# A nanobody against the iron-binding protein IscA

The starting design is a 124-residue nanobody that rests mainly through its CDR3 loop on IscA, an Fe-S cluster assembly protein from Marinococcus. All structures and binding outcomes here come from a model, and none has been measured.

Target: MEITNGAKAVLEPLMEENNMDHLRVAVEEMEDSSQIGLVLQDPQENDQVVEANGIKVAVDNRVTDLMQDVTLDTQENDDGETQLVMAGLPEAE

Starting design: QVQLVESGGGLVQAGDSLTLSCAASGRTFSNYAMGWFRQHPGKEREFVASIRGGGGSTYYADSVKGRFTISRDDVKNMVYLQMNSLKPEDTAVYYCAANPFNSPPNLPFNYNYWGQGTQVTVSS

Structure prediction before any mutation:
Amino acid sequence: MEITNGAKAVLEPLMEENNMDHLRVAVEEMEDSSQIGLVLQDPQENDQVVEANGIKVAVDNRVTDLMQDVTLDTQENDDGETQLVMAGLPEAE
Amino acid sequence: QVQLVESGGGLVQAGDSLTLSCAASGRTFSNYAMGWFRQHPGKEREFVASIRGGGGSTYYADSVKGRFTISRDDVKNMVYLQMNSLKPEDTAVYYCAANPFNSPPNLPFNYNYWGQGTQVTVSS
Repeated sequence: MEITNGAKAVLEPLMEENNMDHLRVAVEEMEDSSQIGLVLQDPQENDQVVEANGIKVAVDNRVTDLMQDVTLDTQENDDGETQLVMAGLPEAE
Repeated sequence: QVQLVESGGGLVQAGDSLTLSCAASGRTFSNYAMGWFRQHPGKEREFVASIRGGGGSTYYADSVKGRFTISRDDVKNMVYLQMNSLKPEDTAVYYCAANPFNSPPNLPFNYNYWGQGTQVTVSS
């Protein structure tokens, strides 16, 4: 898992504001599927904690393999606003 | 400091309409997904409606589709929930929430900023 400098610049103020030492990659359970979400949450019992670009990330152990090659990056939308993206995550088709 | 403050709750009769407001402050929220959740007595918090940032798609729980409308005013940093045709089962504390990551908007753990809630009571 990697974090770009652009993503770090967005993430660090959010983490400081919420007094959080970790990001967490959480799994949301939907009616017929599971989805991966980024949240500001403390590590949970079975998480695998990694560090990328000086940021600690607690990854739900159900998705550690999926997240190995994921990069947290930034992207400008059509209105020129900066958004966080998880690049390299398999797309739902 | 980020703050979300709900207002507009109250006691109404079944069939009435009510508009909830959420005043957001402390930063620009135009890229945030914003949502309304509610908590019935003795139950866990449940999703009501959400609106994505950036020209925002809206999403609704099945129980409120066609009756409730979420909207936002990014200039005023406000989020609204128009509630029509209210029923006694809509009685709950309603919470405004904000999601800075614009990922799936329907679950409470995606939201990092929460208001303190406003009570809506619908009598039969």

Numbering runs sequentially along each chain, without an antibody scheme. In CDR3, F101 sits among the target's L11, L38, V39, L40 and L84, while Y113 hydrogen-bonds to the target's helix at E17 and N18. In CDR1, R27 forms a salt bridge with the same E17. Each mutant is compared with the parent sequence, the best design up to that point.

## 1. Position 104

With P to V at position 104, the binder's predicted hold on the target is weaker. This CDR3 proline lies against the target's Q35, and the mutant has no reliable pose. Proline's ring may help shape the loop.

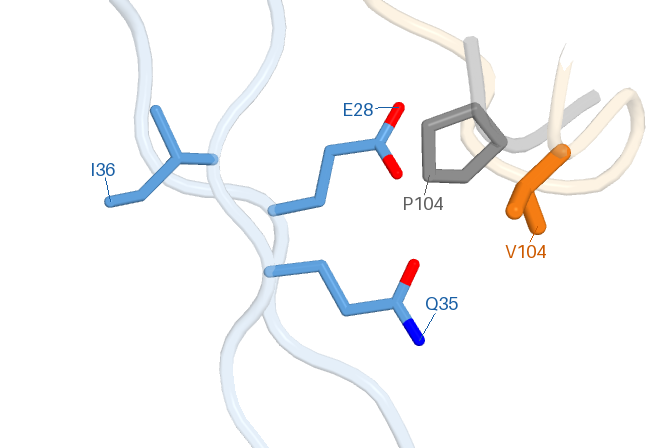
P to V at position 104, overlaid on the parent's pose near target E28, Q35 and I36, with the old side chain gray, the new orange and target residues blue. These views use one predicted model apiece and draw its polar contacts as dashes; only those that persist from model to model count as bonds in the text.

## 2. Position 107

The predicted effect of L to E at position 107 on binding is positive. The CDR3 leucine touches the target's E28, whereas the glutamate has no lasting contact, so any benefit is probably indirect. Binder Y59 now meets target M30, the backbone of N106 bonds to target E28, and F109 reaches target Q41, although Y113 stops packing against N18. This mutant becomes the parent sequence.

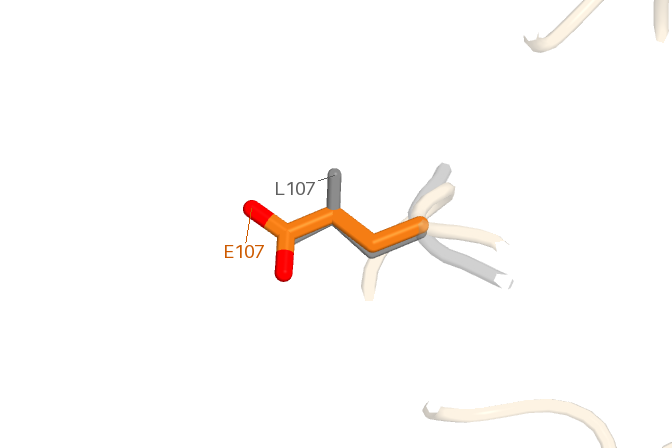
L to E at position 107, with the old binder overlaid on the new pose and no target residue near enough to draw.

## 3. Position 113

The binder is changed by Y to D at position 113, and a large impairment of binding is predicted. Tyrosine hydrogen-bonds to the target's E17 and N18, while the mutant cannot be placed with confidence. Aspartate is probably too short, and E17 may repel it.

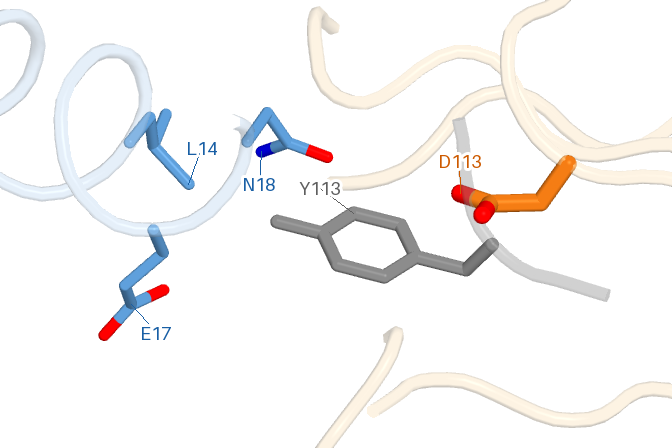
Y to D at position 113, beside target L14, E17 and N18.

## 4. Position 31

The swap N to L at position 31 is computed to be neutral for binding. Either side chain at this CDR1 site rests against the target's Q83, suggesting that the amide is dispensable. New contacts from P105 to target V39 and from the E107 backbone to target E28 bring no net gain, and the parent stays.

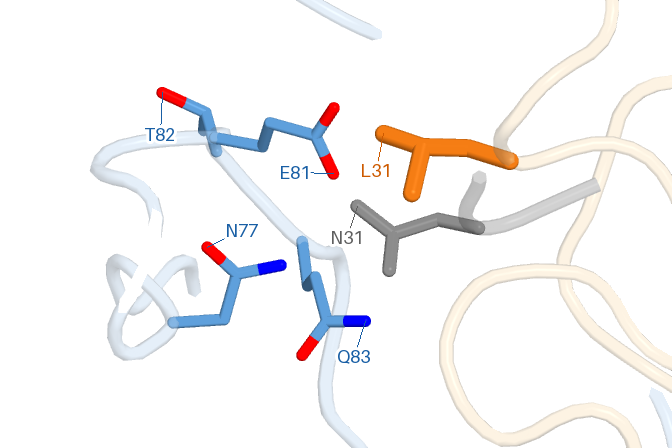
N to L at position 31, near target E81, T82 and Q83.

## 5. Position 101

For the binder carrying F to V at position 101, predicted association is disfavored relative to the parent sequence. Phenylalanine fills a hydrophobic pocket of target L11, L23, L38, V39, L40 and L84. The mutant finds no dependable pose, perhaps because valine is short and branches next to the backbone.

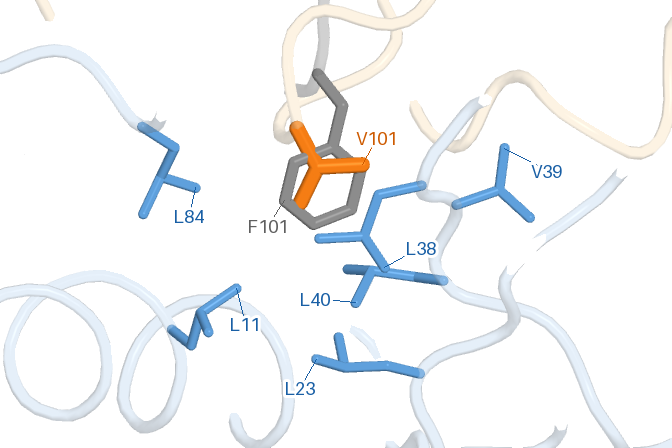
F to V at position 101, among target L11, L23, L38, V39, L40 and L84.

## 6. Positions 31 and 101

With N to T at position 31 and F to L at position 101, the modelled hold is stronger. Threonine keeps the contact with target Q83. Leucine gives up target L23 and L84 but retains the rest of the pocket, and binder N99 gains a hydrogen bond to the target's L38 backbone. Neither swap can be credited alone, and both enter the parent sequence.

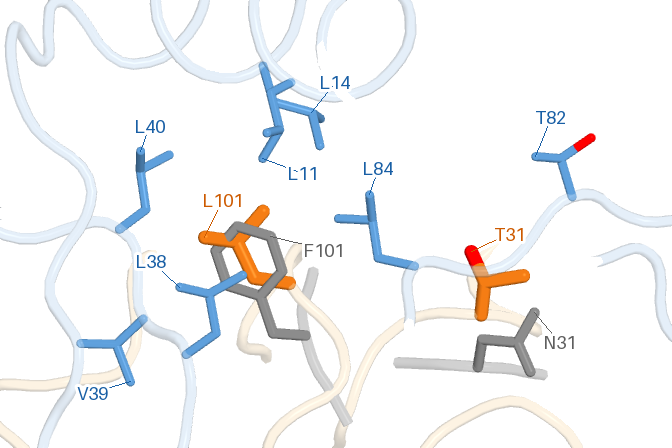
F to L at position 101 with N to T at position 31, shown with target L11, L38, V39, L40 and T82.

## 7. Positions 106 and 113

The expected effect of N to W at position 106 with Y to F at position 113 is strongly negative for binding. In the parent, the N106 backbone bonds to target E28 and Y113 bonds to target N18. No trustworthy pose remains. Tryptophan's bulk, the missing hydroxyl or both could be responsible.

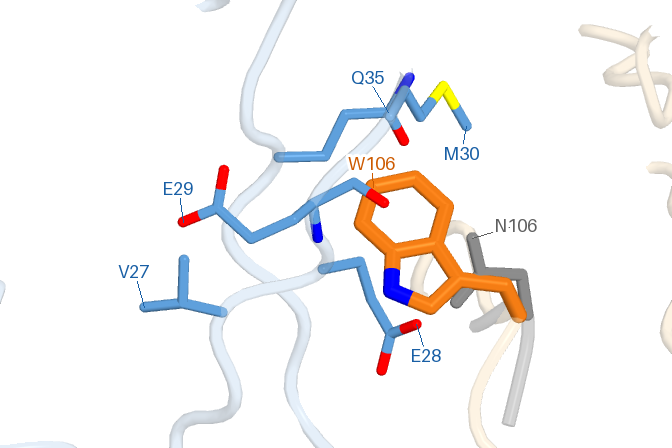
N to W at position 106, overlaid on the parent's pose near target E28, M30 and Q35.

## 8. Position 112

Changing N to A at position 112 brings a severe predicted loss of binding. This CDR3 asparagine lies against target L40 and hydrogen-bonds to its backbone. Alanine has no side-chain group for that bond, which may explain why its pose is uncertain.

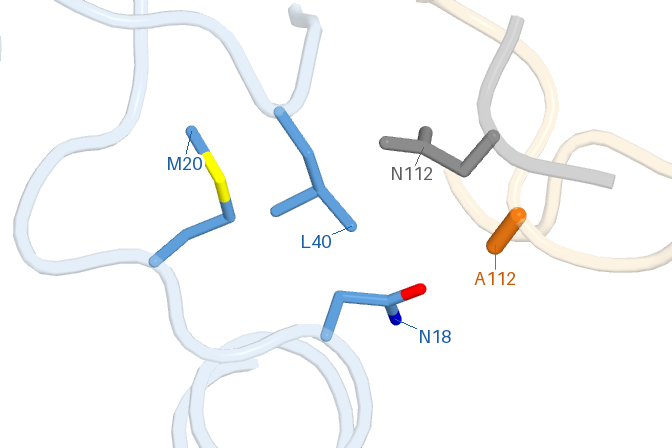
N to A at position 112, near target N18, M20 and L40.

## 9. Positions 99 and 113

Together, N to H at position 99 and Y to D at position 113 are computed to be very unfavorable for binding. The parent's N99 bonds to the target's L38 backbone and touches V39, while Y113 bonds to target N18. The mutant has no clear placement. Because the aspartate alone harms an earlier parent, histidine's share is unknown.

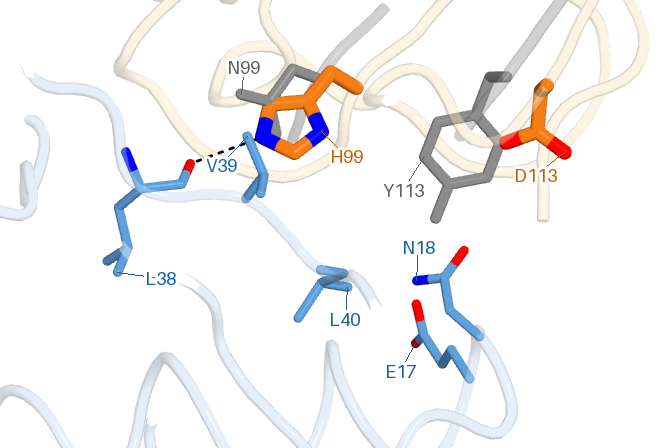
N to H at position 99 and Y to D at position 113, with target E17, N18, L38 and V39.

## 10. Position 101

With L to I at position 101, predicted association falls far below that of the parent sequence. Leucine nestles among target L11, L38, V39 and L40, yet its isomer yields no reliable pose. Isoleucine, like valine, branches at the beta carbon, so shape seems to matter alongside hydrophobicity.

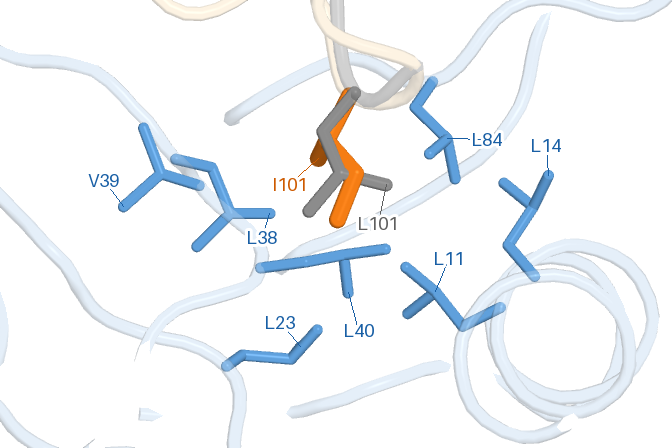
L to I at position 101, among target L11, L38, V39 and L40.

## 11. Position 109

With F to R at position 109, the predicted hold is essentially unchanged. Arginine preserves the packing and backbone hydrogen bond with target Q41 but leaves Q44, so this CDR3 site seems not to need a ring. P104 gains target Q35 and N110 bonds to Q41, while N99 loses its bond to target L38. The parent is kept.

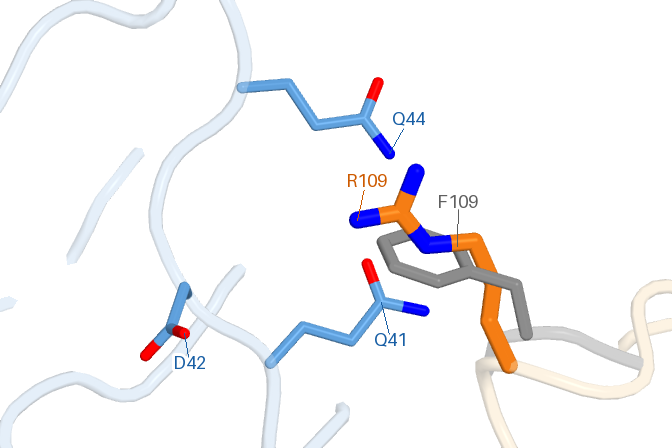
F to R at position 109, beside target Q41, D42 and Q44.

## 12. Position 113

The modelled effect of Y to E at position 113 on binding is strongly negative. The parent's tyrosine bonds to target N18, and the mutant has no convincing pose. Glutamate is longer than aspartate but likewise lacks the ring and brings negative charge toward target E17.

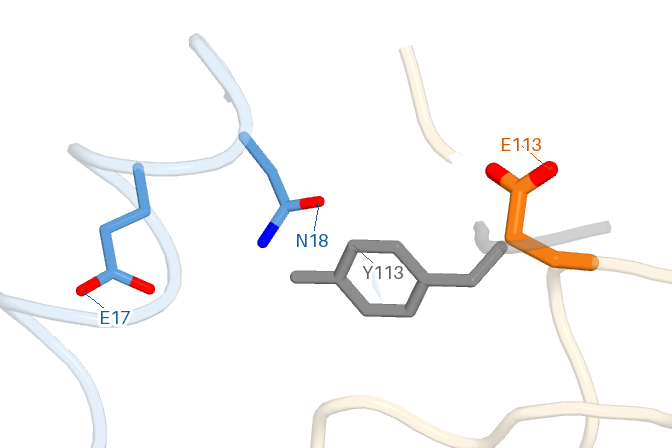
Y to E at position 113, beside target E17 and N18.

## 13. Position 99

The binder is changed by N to D at position 99, and predicted binding suffers greatly. Asparagine, at the start of the CDR3 contacts, bonds to the target's L38 backbone and touches V39. The mutant cannot be placed reliably. Aspartate is similar in size but charged and unable to donate a hydrogen bond, either of which could matter.

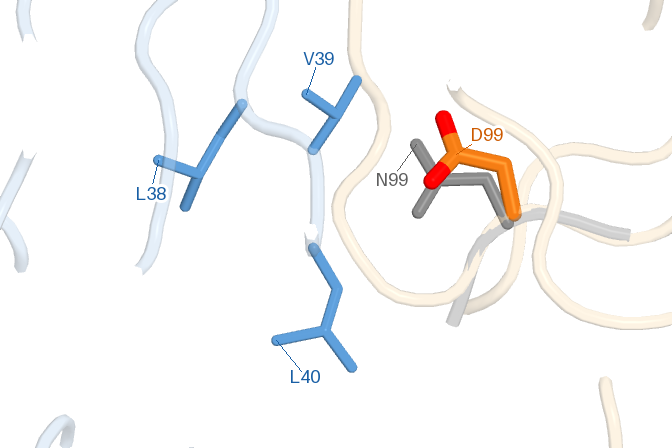
N to D at position 99, overlaid on the parent's pose near target L38, V39 and L40.

## 14. Position 103

The swap S to L at position 103 is predicted to be highly unfavorable for binding. The CDR3 serine fits against target G37 and L38. Leucine touches L38 and L84 instead, and the pose shifts: N99 loses its bond to target L38, and P105 and N110 both leave target E28. The larger side chain apparently displaces the loop.

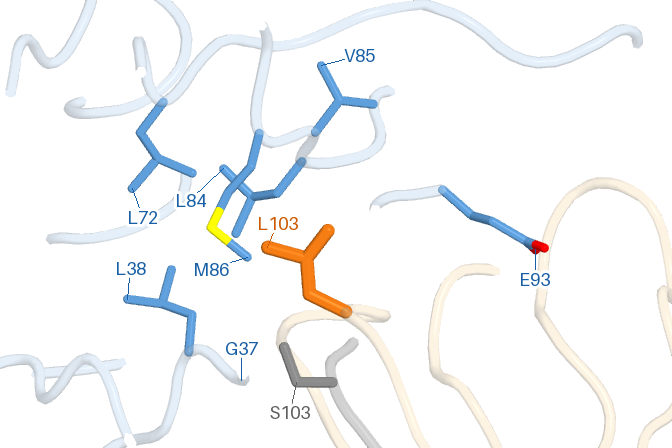
S to L at position 103, near target G37, L38 and L84.

## 15. Positions 27 and 112

For the binder carrying R to K at position 27 and N to D at position 112, computed association is strongly disfavored relative to the parent. The swaps alter the salt bridge to target E17 and the bond to the target's L40 backbone, and no confident placement emerges. Lysine keeps its charge while aspartate loses the amide, making the latter a plausible but unproven cause.

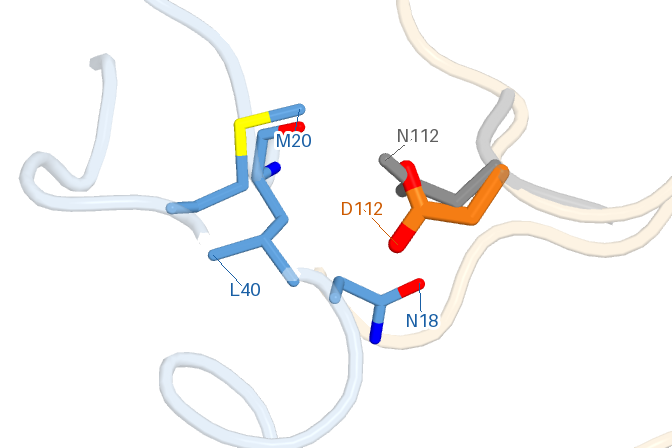
N to D at position 112, overlaid on the parent's pose near target N18, M20 and L40.

## 16. Position 102

With N to L at position 102, the expected hold is weaker. The CDR3 asparagine only grazes target L84, whereas leucine packs against L38, L84 and M86 and bonds backbone to backbone with L38. N110 also bonds to target Q41. However, N99 loses its bond to L38 and S103 leaves target G37, losses that may outweigh the gains.

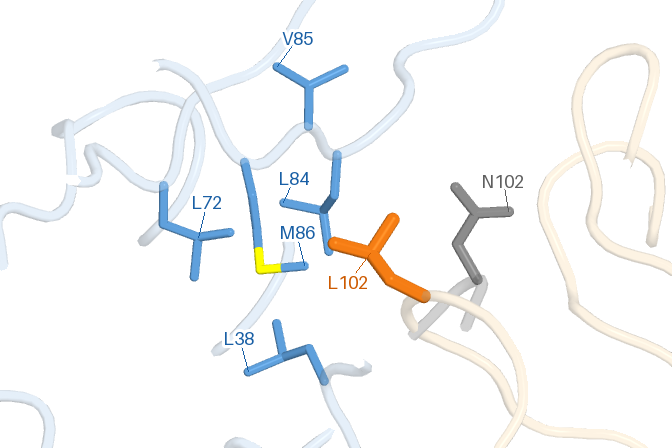
N to L at position 102, near target L38, L84 and M86.

## 17. Position 105

The predicted effect of P to M at position 105 on binding is strongly positive. Proline touches only target E28, but methionine spreads across A26, E28, G37 and V39. Its flexible nonpolar chain plausibly fills the room above the small alanine and glycine. E107 also packs against E28 and bonds to it through its backbone, while binder Y59 leaves target M30. The swap is kept.

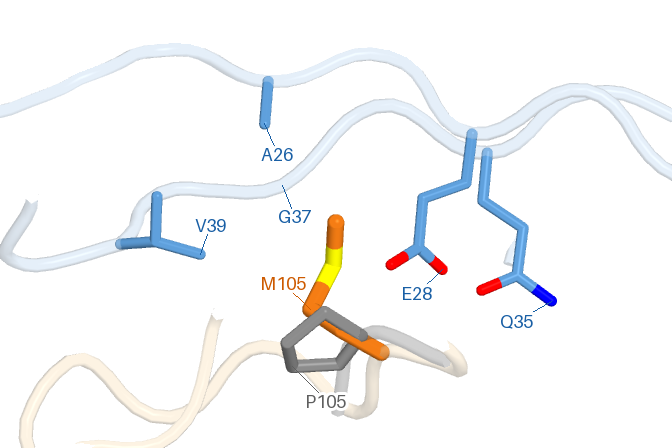
P to M at position 105, over target A26, E28, G37 and V39.

## What the target asks of a binder

The best design overall is mutant 17, carrying T31, L101, M105 and E107. Its interface is modelled with confidence, and its predicted binding is far better than the starting design's.

Final design: QVQLVESGGGLVQAGDSLTLSCAASGRTFSTYAMGWFRQHPGKEREFVASIRGGGGSTYYADSVKGRFTISRDDVKNMVYLQMNSLKPEDTAVYYCAANPLNSPMNEPFNYNYWGQGTQVTVSS

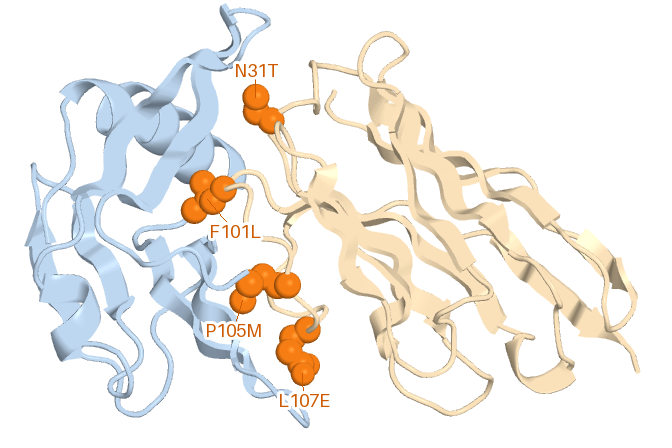
The final complex, with the target pale blue, the binder pale orange and the side chains changed from the start as orange spheres.

The predictions favor a CDR3 that covers two nonpolar areas: leucine at position 101 in the pocket around target L11, L38 and L40, and methionine at position 105 over target A26, G37 and V39. Around these they favor asparagines at positions 99 and 112 to bond with the target's backbone, a small serine at 103, and tyrosine at 113 against target E17 and N18. They also favor keeping N102 and P104 and choosing glutamate over leucine at 107. The R27 salt bridge persists, though it is never tested alone, and positions 31 and 109 appear tolerant.

The predictions disfavor beta branching at position 101, acids at 99 or 113, loss of the amide at 112, and leucine at 102 or 103, where new packing comes at the expense of the loop's existing contacts.